Tuning a nanobody against a bacterial glutamate uptake regulatory protein

The target is a bacterial glutamate uptake regulatory protein, with this sequence: MRKNGVILRQVALVDPKAVGLGETFFVAVRTSKHDDDWLTAFTEAVIAIPEILEVHRLTGDIDYLLKVQVGATAKFDRIYKNLISRISLYNVTSSLSMETIKSTTALKV

The starting binder is a nanobody of 116 residues: QVQLVESGGGLVQPGGRLRLSCAASGFTDDRREMQWYRQSPGTERELVAAIFIANDFTDYGDSVKGRFTISRDNAKTTVYLEMNSLKPEDTATYYCSAERGLNQYWGRGTQVTVSS

The two are predicted to dock like this:
Amino acid sequence: MRKNGVILRQVALVDPKAVGLGETFFVAVRTSKHDDDWLTAFTEAVIAIPEILEVHRLTGDIDYLLKVQVGATAKFDRIYKNLISRISLYNVTSSLSMETIKSTTALKV
Amino acid sequence: QVQLVESGGGLVQPGGRLRLSCAASGFTDDRREMQWYRQSPGTERELVAAIFIANDFTDYGDSVKGRFTISRDNAKTTVYLEMNSLKPEDTATYYCSAERGLNQYWGRGTQVTVSS
Repeated sequence: MRKNGVILRQVALVDPKAVGLGETFFVAVRTSKHDDDWLTAFTEAVIAIPEILEVHRLTGDIDYLLKVQVGATAKFDRIYKNLISRISLYNVTSSLSMETIKSTTALKV
Repeated sequence: QVQLVESGGGLVQPGGRLRLSCAASGFTDDRREMQWYRQSPGTERELVAAIFIANDFTDYGDSVKGRFTISRDNAKTTVYLEMNSLKPEDTATYYCSAERGLNQYWGRGTQVTVSS
């Protein structure tokens, strides 16, 4: 019997290369100047783009980290241009993931 | 099920104008990029124009900047390509495409011929 609240949802894990989404980019955003309007615009922009799989607000030198999954560098470039057309991004570093050494959502319980 | 249907292709003289339409159905929200591609015989398919439906951000291929405009209707179900100052080099089959997350969809294409 499935228990309420223990299983959040069920999804299929898909090999990105098998479906033409073989490129993973990590985008590090550093900013010392933003307000509630900026944060609202940033949040709306990243939520509207399905290829942005994760967005994390971090402590330390990097303020936000985005994980972006695409099939080609040209698509990543259009996503980046879309983001900067709507929000001010200060000090942005984009890094292509050359290899995923480990990735899991499985929890030992 | 997603369907993309292009229309508006035809024969036009150099310097003329033409408007392509792409009717999109089967999407449940606006979180997608819509694109126009073109292909001439003997060449690879190239991106002409793109629009992110949610916020209307647009991008263009270098060869069409300033001459072509991508747009959509208020209902976000049709995407247009307004083509001005047409050149013989613009002769191609034009394809509508939609991209959302893991999925990409293609129309069957519409022919544009620029000739006197």

The site has two contrasting parts. A helical stretch of the target presents Lys75, Arg78, Lys81 and Arg86, all positively charged, alongside Asp77, Ile79 and Asn82. Nearby lies a mostly nonpolar patch made of Val19, Leu21, Leu53 and the run from Ile47 to Pro50, with the acidic Glu51 among them.

The nanobody initially meets the positive charges with Glu33, Asp59 and Glu99, one from each of its binding loops, CDR1, CDR2 and CDR3. Numbering is sequential along each chain and follows no antibody scheme. All structures and changes in binding here are predictions, not measurements.

The first variant puts alanine in place of Leu102 in CDR3, and it ranks higher than the start. Leucine rests against the target's Leu21, whereas alanine touches both Leu21 and Val19. The smaller side chain may let the loop settle closer to this nonpolar patch. Although the binder's Asn55 loses a backbone hydrogen bond to target Arg86, this variant becomes the current lead.

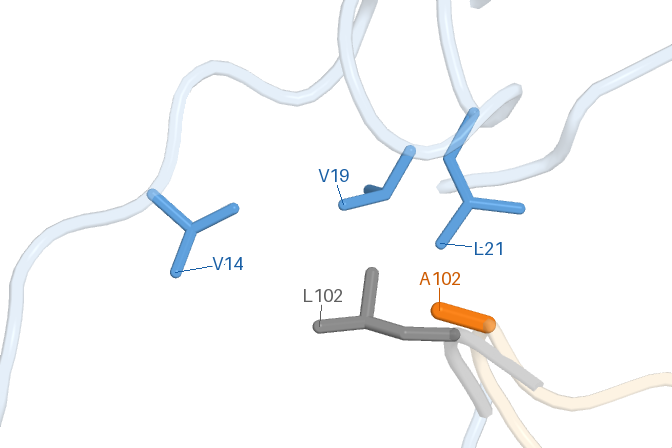
Alanine in place of Leu102, with the old side chain in gray, the new one in orange and the target's Val14, Val19 and Leu21 in blue. These views use one predicted model apiece and draw its polar contacts as dashes; only those that persist from model to model count as bonds in the text.

With tyrosine in place of Glu33 in CDR1, predicted affinity falls sharply. Glutamate forms salt bridges with the target's Lys75 and Arg78. Tyrosine lies against Arg78 and Ile79 and hydrogen-bonds to Asn82, but it has no charge to offer. The binder's Phe52 also loses contact with Arg78 and Ile79, so the new ring probably disturbs a neighbor as well as costing the salt bridges.

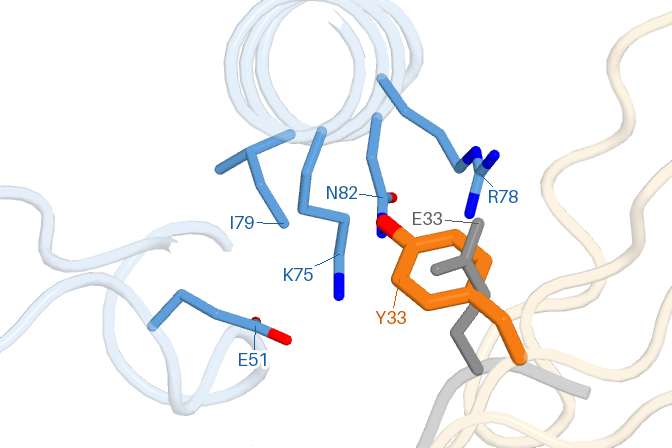
Tyrosine in place of Glu33, near the target's Lys75, Arg78, Ile79 and Asn82.

The next variant spans all three loops, with leucine in place of both Glu33 and Phe57, tyrosine in place of Asp59 and serine in place of Gly101. It ranks far lower than the current lead. The model cannot place it reliably on the target, so its contacts are unknown. Removing the acids that pair with target Lys75, Arg78 and Lys81 is a plausible cause, though no single replacement can be blamed.

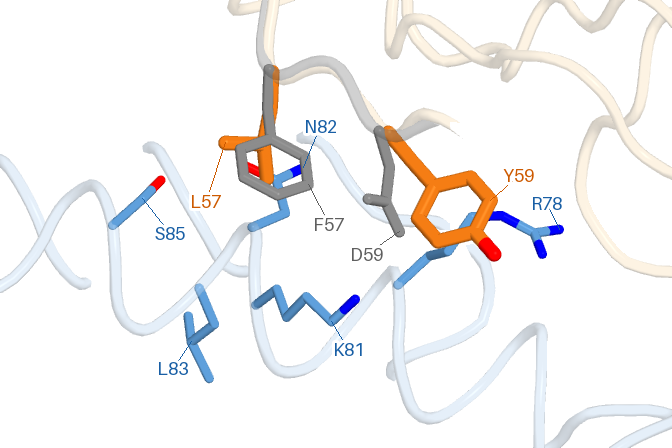
Leucine in place of Phe57 and tyrosine in place of Asp59, laid onto the earlier design's pose near target Arg78, Lys81, Asn82 and Ser85.

Methionine in place of Glu99 in CDR3 is expected to hurt badly. Methionine still lies against the target's Lys75, but the salt bridge to it is gone. The replacement also removes a negative charge from the vicinity of target Glu51, which suggests that attraction to the lysine matters more than relief from that repulsion.

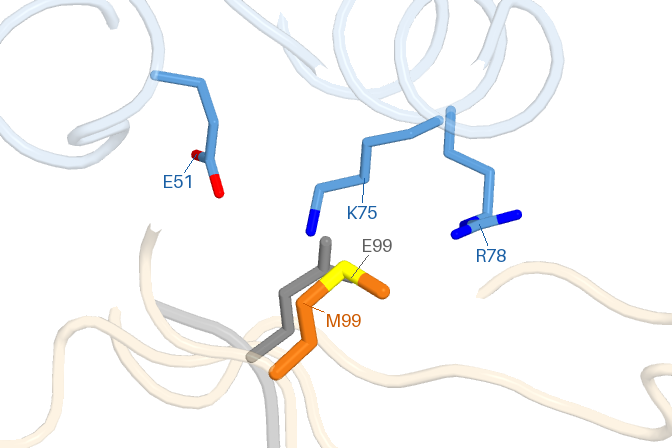
Methionine in place of Glu99, beside the target's Glu51, Lys75 and Arg78.

Leucine in place of Gly101, also in CDR3, is predicted to improve binding. Glycine offers only a backbone hydrogen bond to target Glu51. Leucine keeps that bond and lays its side chain over Pro50 and Glu51, probably covering surface that glycine leaves open. The binder's Arg100 now reaches Pro50 too, and its Asn55 regains the backbone bond to Arg86. Leu101 joins Ala102 in the current lead.

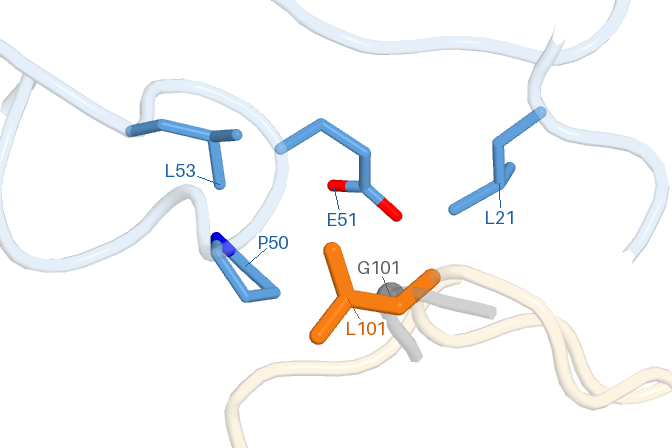
Leucine in place of Gly101, with the target's Leu21, Pro50, Glu51 and Leu53.

A variant with proline in place of Ala102 is expected to be a much weaker binder. Proline touches target Val19 but gives up Leu21, which the binder's Leu101 picks up. Further away, binder Arg31 leaves Ala48, Arg100 leaves Pro50, and Glu99 loses a salt bridge that it makes with Arg78 in the current lead. Proline restricts the backbone, and these scattered losses suggest that it changes how the loop sits.

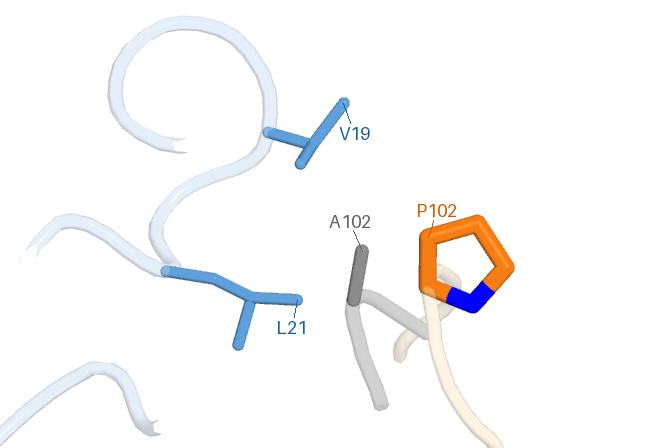
Proline in place of Ala102, next to the target's Val19 and Leu21.

Tryptophan in place of Phe52 in CDR2 comes together with three CDR3 replacements: arginine in place of Leu101, leucine in place of Ala102 and aspartate in place of Asn103. Predicted affinity falls steeply, and no dependable bound arrangement emerges. The variant discards both earlier gains and enlarges a ring that sits against target Arg78, Ile79 and Asn82. Any of these changes could contribute.

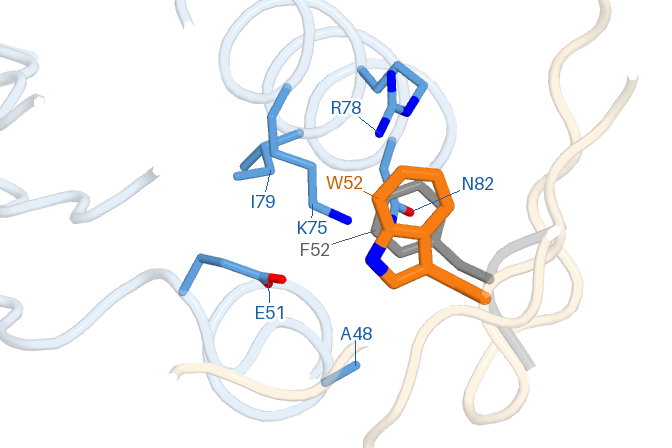
Tryptophan in place of Phe52, among target residues including Arg78, Ile79 and Asn82.

Aspartate in place of Glu99 leaves predicted affinity about the same. The shorter acid keeps the salt bridge to target Lys75, loses the one to Arg78 and sits near the like charge of Glu51. Set beside the methionine result, this suggests that a negative charge within reach of Lys75 matters more than side-chain length. The current lead keeps its glutamate.

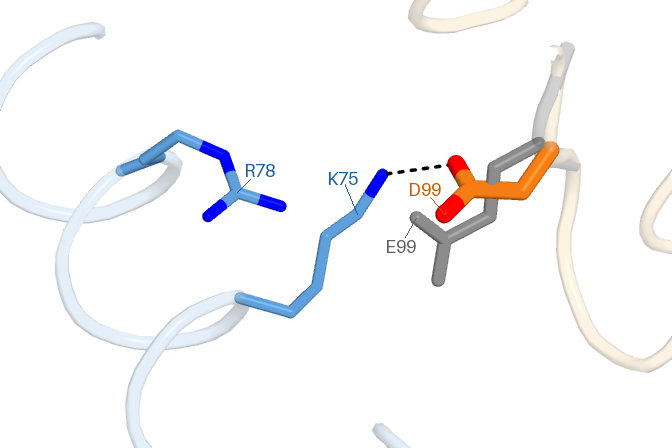
Aspartate in place of Glu99, with the target's Lys75 and Arg78.

With glycine in place of Phe57 in CDR2, the ranking hardly moves. Phenylalanine covers the target's Lys81, Asn82 and Ser85, while glycine only grazes Asn82 and Arg86. New contacts from binder Glu33 to Lys75 and from binder Ala54 to Ala48 may compensate, or the ring may contribute less than its position suggests. The current lead stays as it is.

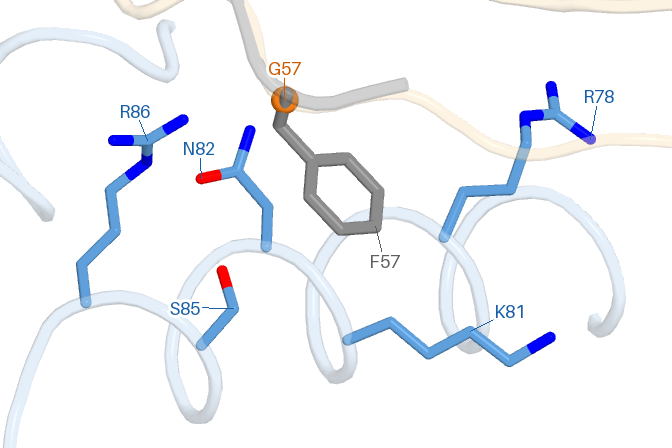
Glycine in place of Phe57, near the target's Lys81, Asn82, Ser85 and Arg86.

Leucine in place of Ala50 in CDR2 is predicted to impair binding. Alanine scarcely reaches target Arg78, and leucine makes real contact with it. However, the binder's Glu33, Phe52 and framework residue Leu47 all stop packing against that arginine, and Phe52 picks up target Ala48, Ile49 and Pro50. The added bulk seems to displace a better arrangement around Arg78.

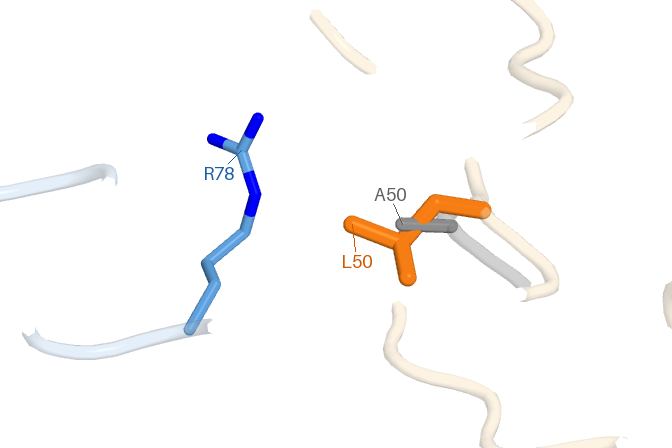
Leucine in place of Ala50, beside the target's Arg78.

Another variant has asparagine in place of Arg31 in CDR1, tryptophan in place of Phe52, tyrosine in place of Phe57 and glycine in place of Leu101. It ranks far lower. Asn31 keeps target Pro50 but not Ala48, Trp52 keeps only Arg78, and Gly101 lets go of Pro50 and Glu51. Tyr57 preserves the old ring's contacts, while binder Asp59 switches its salt bridge from Lys81 to Arg78. Contact thins across both parts of the site, and the cost cannot be assigned to one replacement.

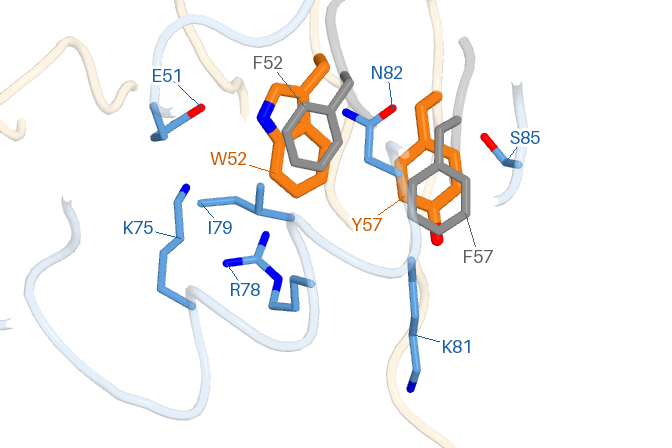
Tyrosine in place of Phe57 and tryptophan in place of Phe52, near target Arg78, Ile79, Lys81, Asn82 and Ser85.

On its own, tyrosine in place of Phe57 ranks about level with the current lead and is not kept. Both rings lie against target Lys81, Asn82 and Ser85, and the added hydroxyl gains no hydrogen bond to the target. This points to the other replacements as the likelier source of the previous variant's drop.

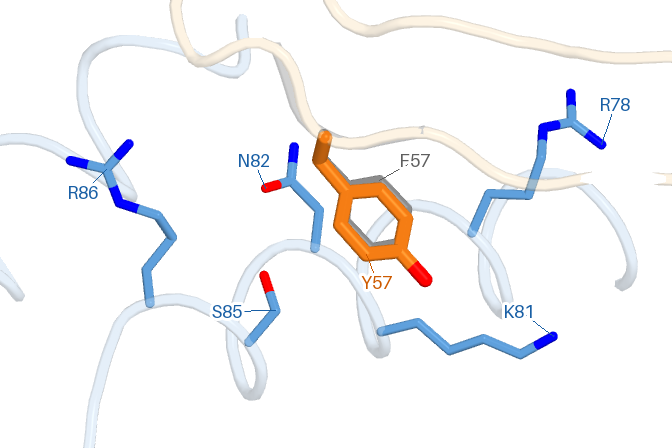
Tyrosine in place of Phe57, with the target's Lys81, Asn82, Ser85 and Arg86.

Serine in place of Ala50, leucine in place of Phe57, alanine in place of Glu99 and methionine in place of Leu101 together give what is expected to be a far weaker binder. Its position on the target is too uncertain for contacts to be read. Alanine cannot supply the salt bridges from position 99 to target Lys75 and Arg78, which makes it a suspect, but the other replacements may add to the loss.

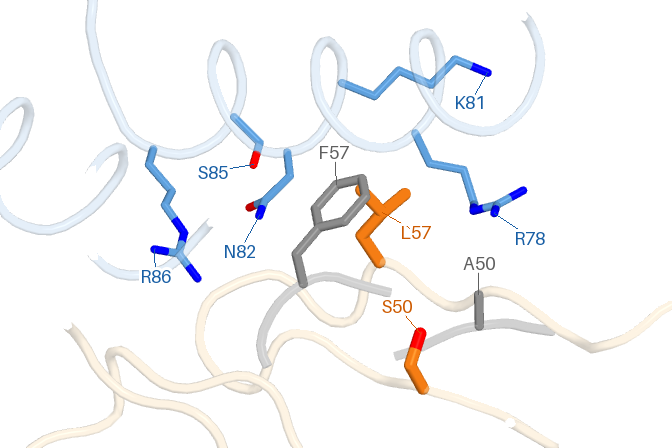
Leucine in place of Phe57 and serine in place of Ala50, near target Arg78, Lys81, Asn82 and Ser85.

Glycine in place of Asp56 in CDR2 is expected to make little difference. Neither residue has a lasting contact with the target, which fits the result. The binder's Arg31 gains a hydrogen bond to the backbone of target Ile47 without evident benefit, and the replacement is not carried forward.

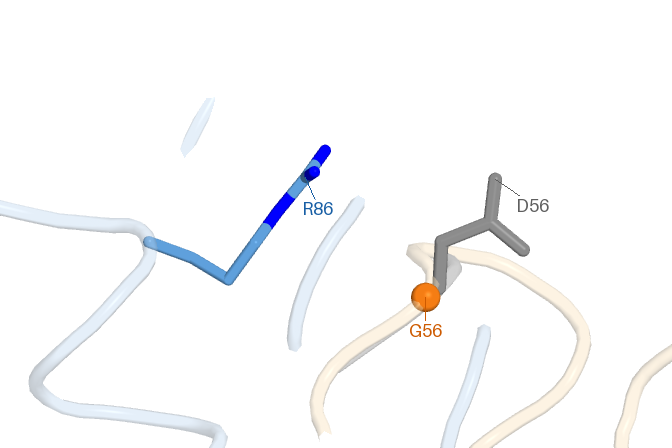
Glycine in place of Asp56, shown with the target's Arg86.

Next come leucine in place of both Arg31 and Glu99, methionine in place of Gln35 in CDR1 and tryptophan in place of Phe52. The combination is predicted to impair binding severely, and it yields no trustworthy model of the complex. In the current lead, Gln35 only brushes target Arg78, but the other three positions all engage the site. Losing the acid at 99 may again matter, although its effect cannot be separated from the rest.

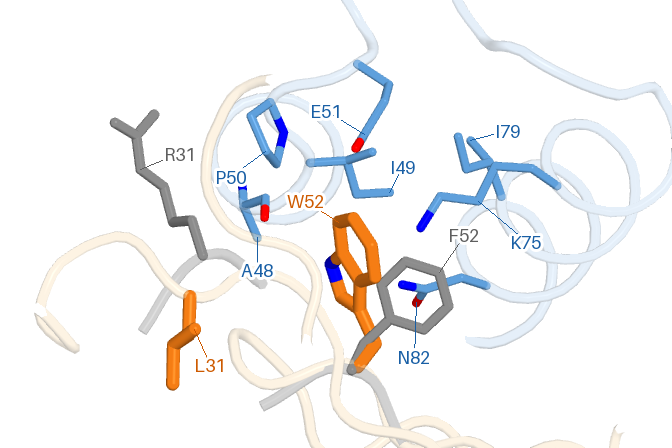
Tryptophan in place of Phe52 and leucine in place of Arg31, laid onto the earlier design's pose near target Ala48, Pro50, Ile79 and Asn82.

A further variant has tyrosine in place of Arg32 in CDR1, glycine in place of Phe57, aspartate in place of Glu99 and glutamate in place of Gln104 in CDR3. Predicted affinity rises, and all four replacements enter the current lead. Asp99 holds the salt bridge to target Lys75, and Gly57 just skims the helix. Elsewhere, binder Phe52 gains contact with Ile49, Ala54 meets Ala48, and Asn55 adds a hydrogen bond to Arg86.

The contacts do not reveal which replacement is responsible. Gly57 and Asp99 are each neutral alone, and neither Tyr32 nor Glu104 steadily touches the target. Those two do shift the binder's charge in the negative direction, which might suit a positively charged site, but no variant isolates that effect.

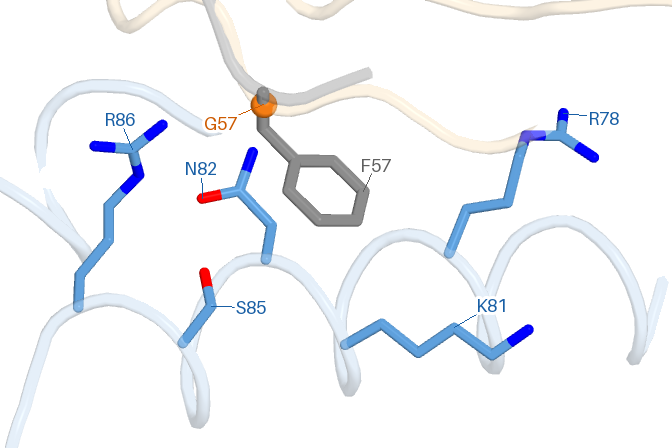
Glycine in place of Phe57, alongside the target's Arg78, Lys81, Asn82, Ser85 and Arg86.

Valine in place of Asp99 ranks far lower than the current lead. Valine makes only glancing contact with target Lys75 and cannot form the salt bridge, and binder Asn55 loses its added hydrogen bond to Arg86. The binder's Phe52 now touches Lys75, but as with methionine at 99, nonpolar contact appears to be a poor substitute for charge.

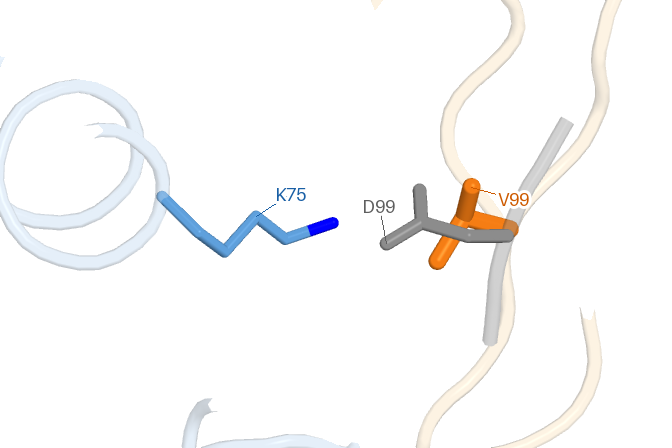
Valine in place of Asp99, beside the target's Lys75.

The best design overall carries Tyr32, Gly57, Asp99, Leu101, Ala102 and Glu104. It ranks far higher than the start, and its interface is predicted with confidence. Its sequence is: QVQLVESGGGLVQPGGRLRLSCAASGFTDDRYEMQWYRQSPGTERELVAAIFIANDGTDYGDSVKGRFTISRDNAKTTVYLEMNSLKPEDTATYYCSADRLANEYWGRGTQVTVSS

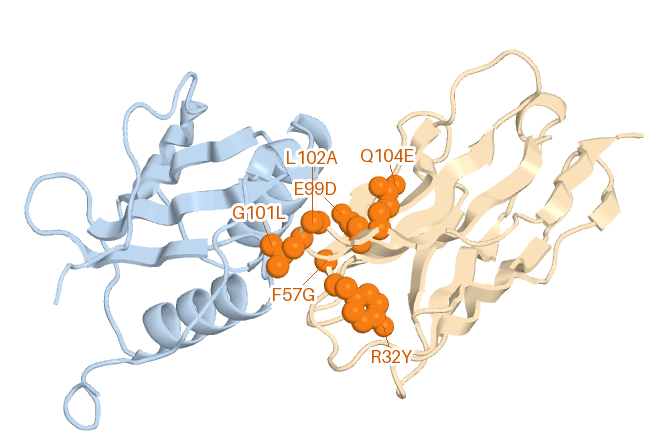
The whole final complex, with the target in pale blue, the binder in pale orange and the side chains that differ from the start as orange spheres.

Against this target, the predictions favor a binder that meets the positively charged helix with acids. Glu33 pairs with target Lys75 and Arg78, and either glutamate or aspartate at 99 pairs with Lys75. Asp59 pairs with Lys81, though it is never changed alone. Around them, binder Phe52 lies against Ile49, Arg78, Ile79 and Asn82, Asn55 hydrogen-bonds to Asn82 and Arg86, and Arg31 reaches Pro50 and the backbone of Ile47.

At the nonpolar patch, the predictions favor leucine at binder position 101, over target Pro50 and Glu51, and a small alanine at 102, against Val19 and Leu21. Positions 56 and 57 appear tolerant, since each accepts glycine. The changes to avoid are removing the acid at 33 or 99, putting proline at 102, and crowding target Arg78 with leucine at 50. Tryptophan at 52 also deserves caution: every variant carrying it ranks far lower, although always in the company of other replacements.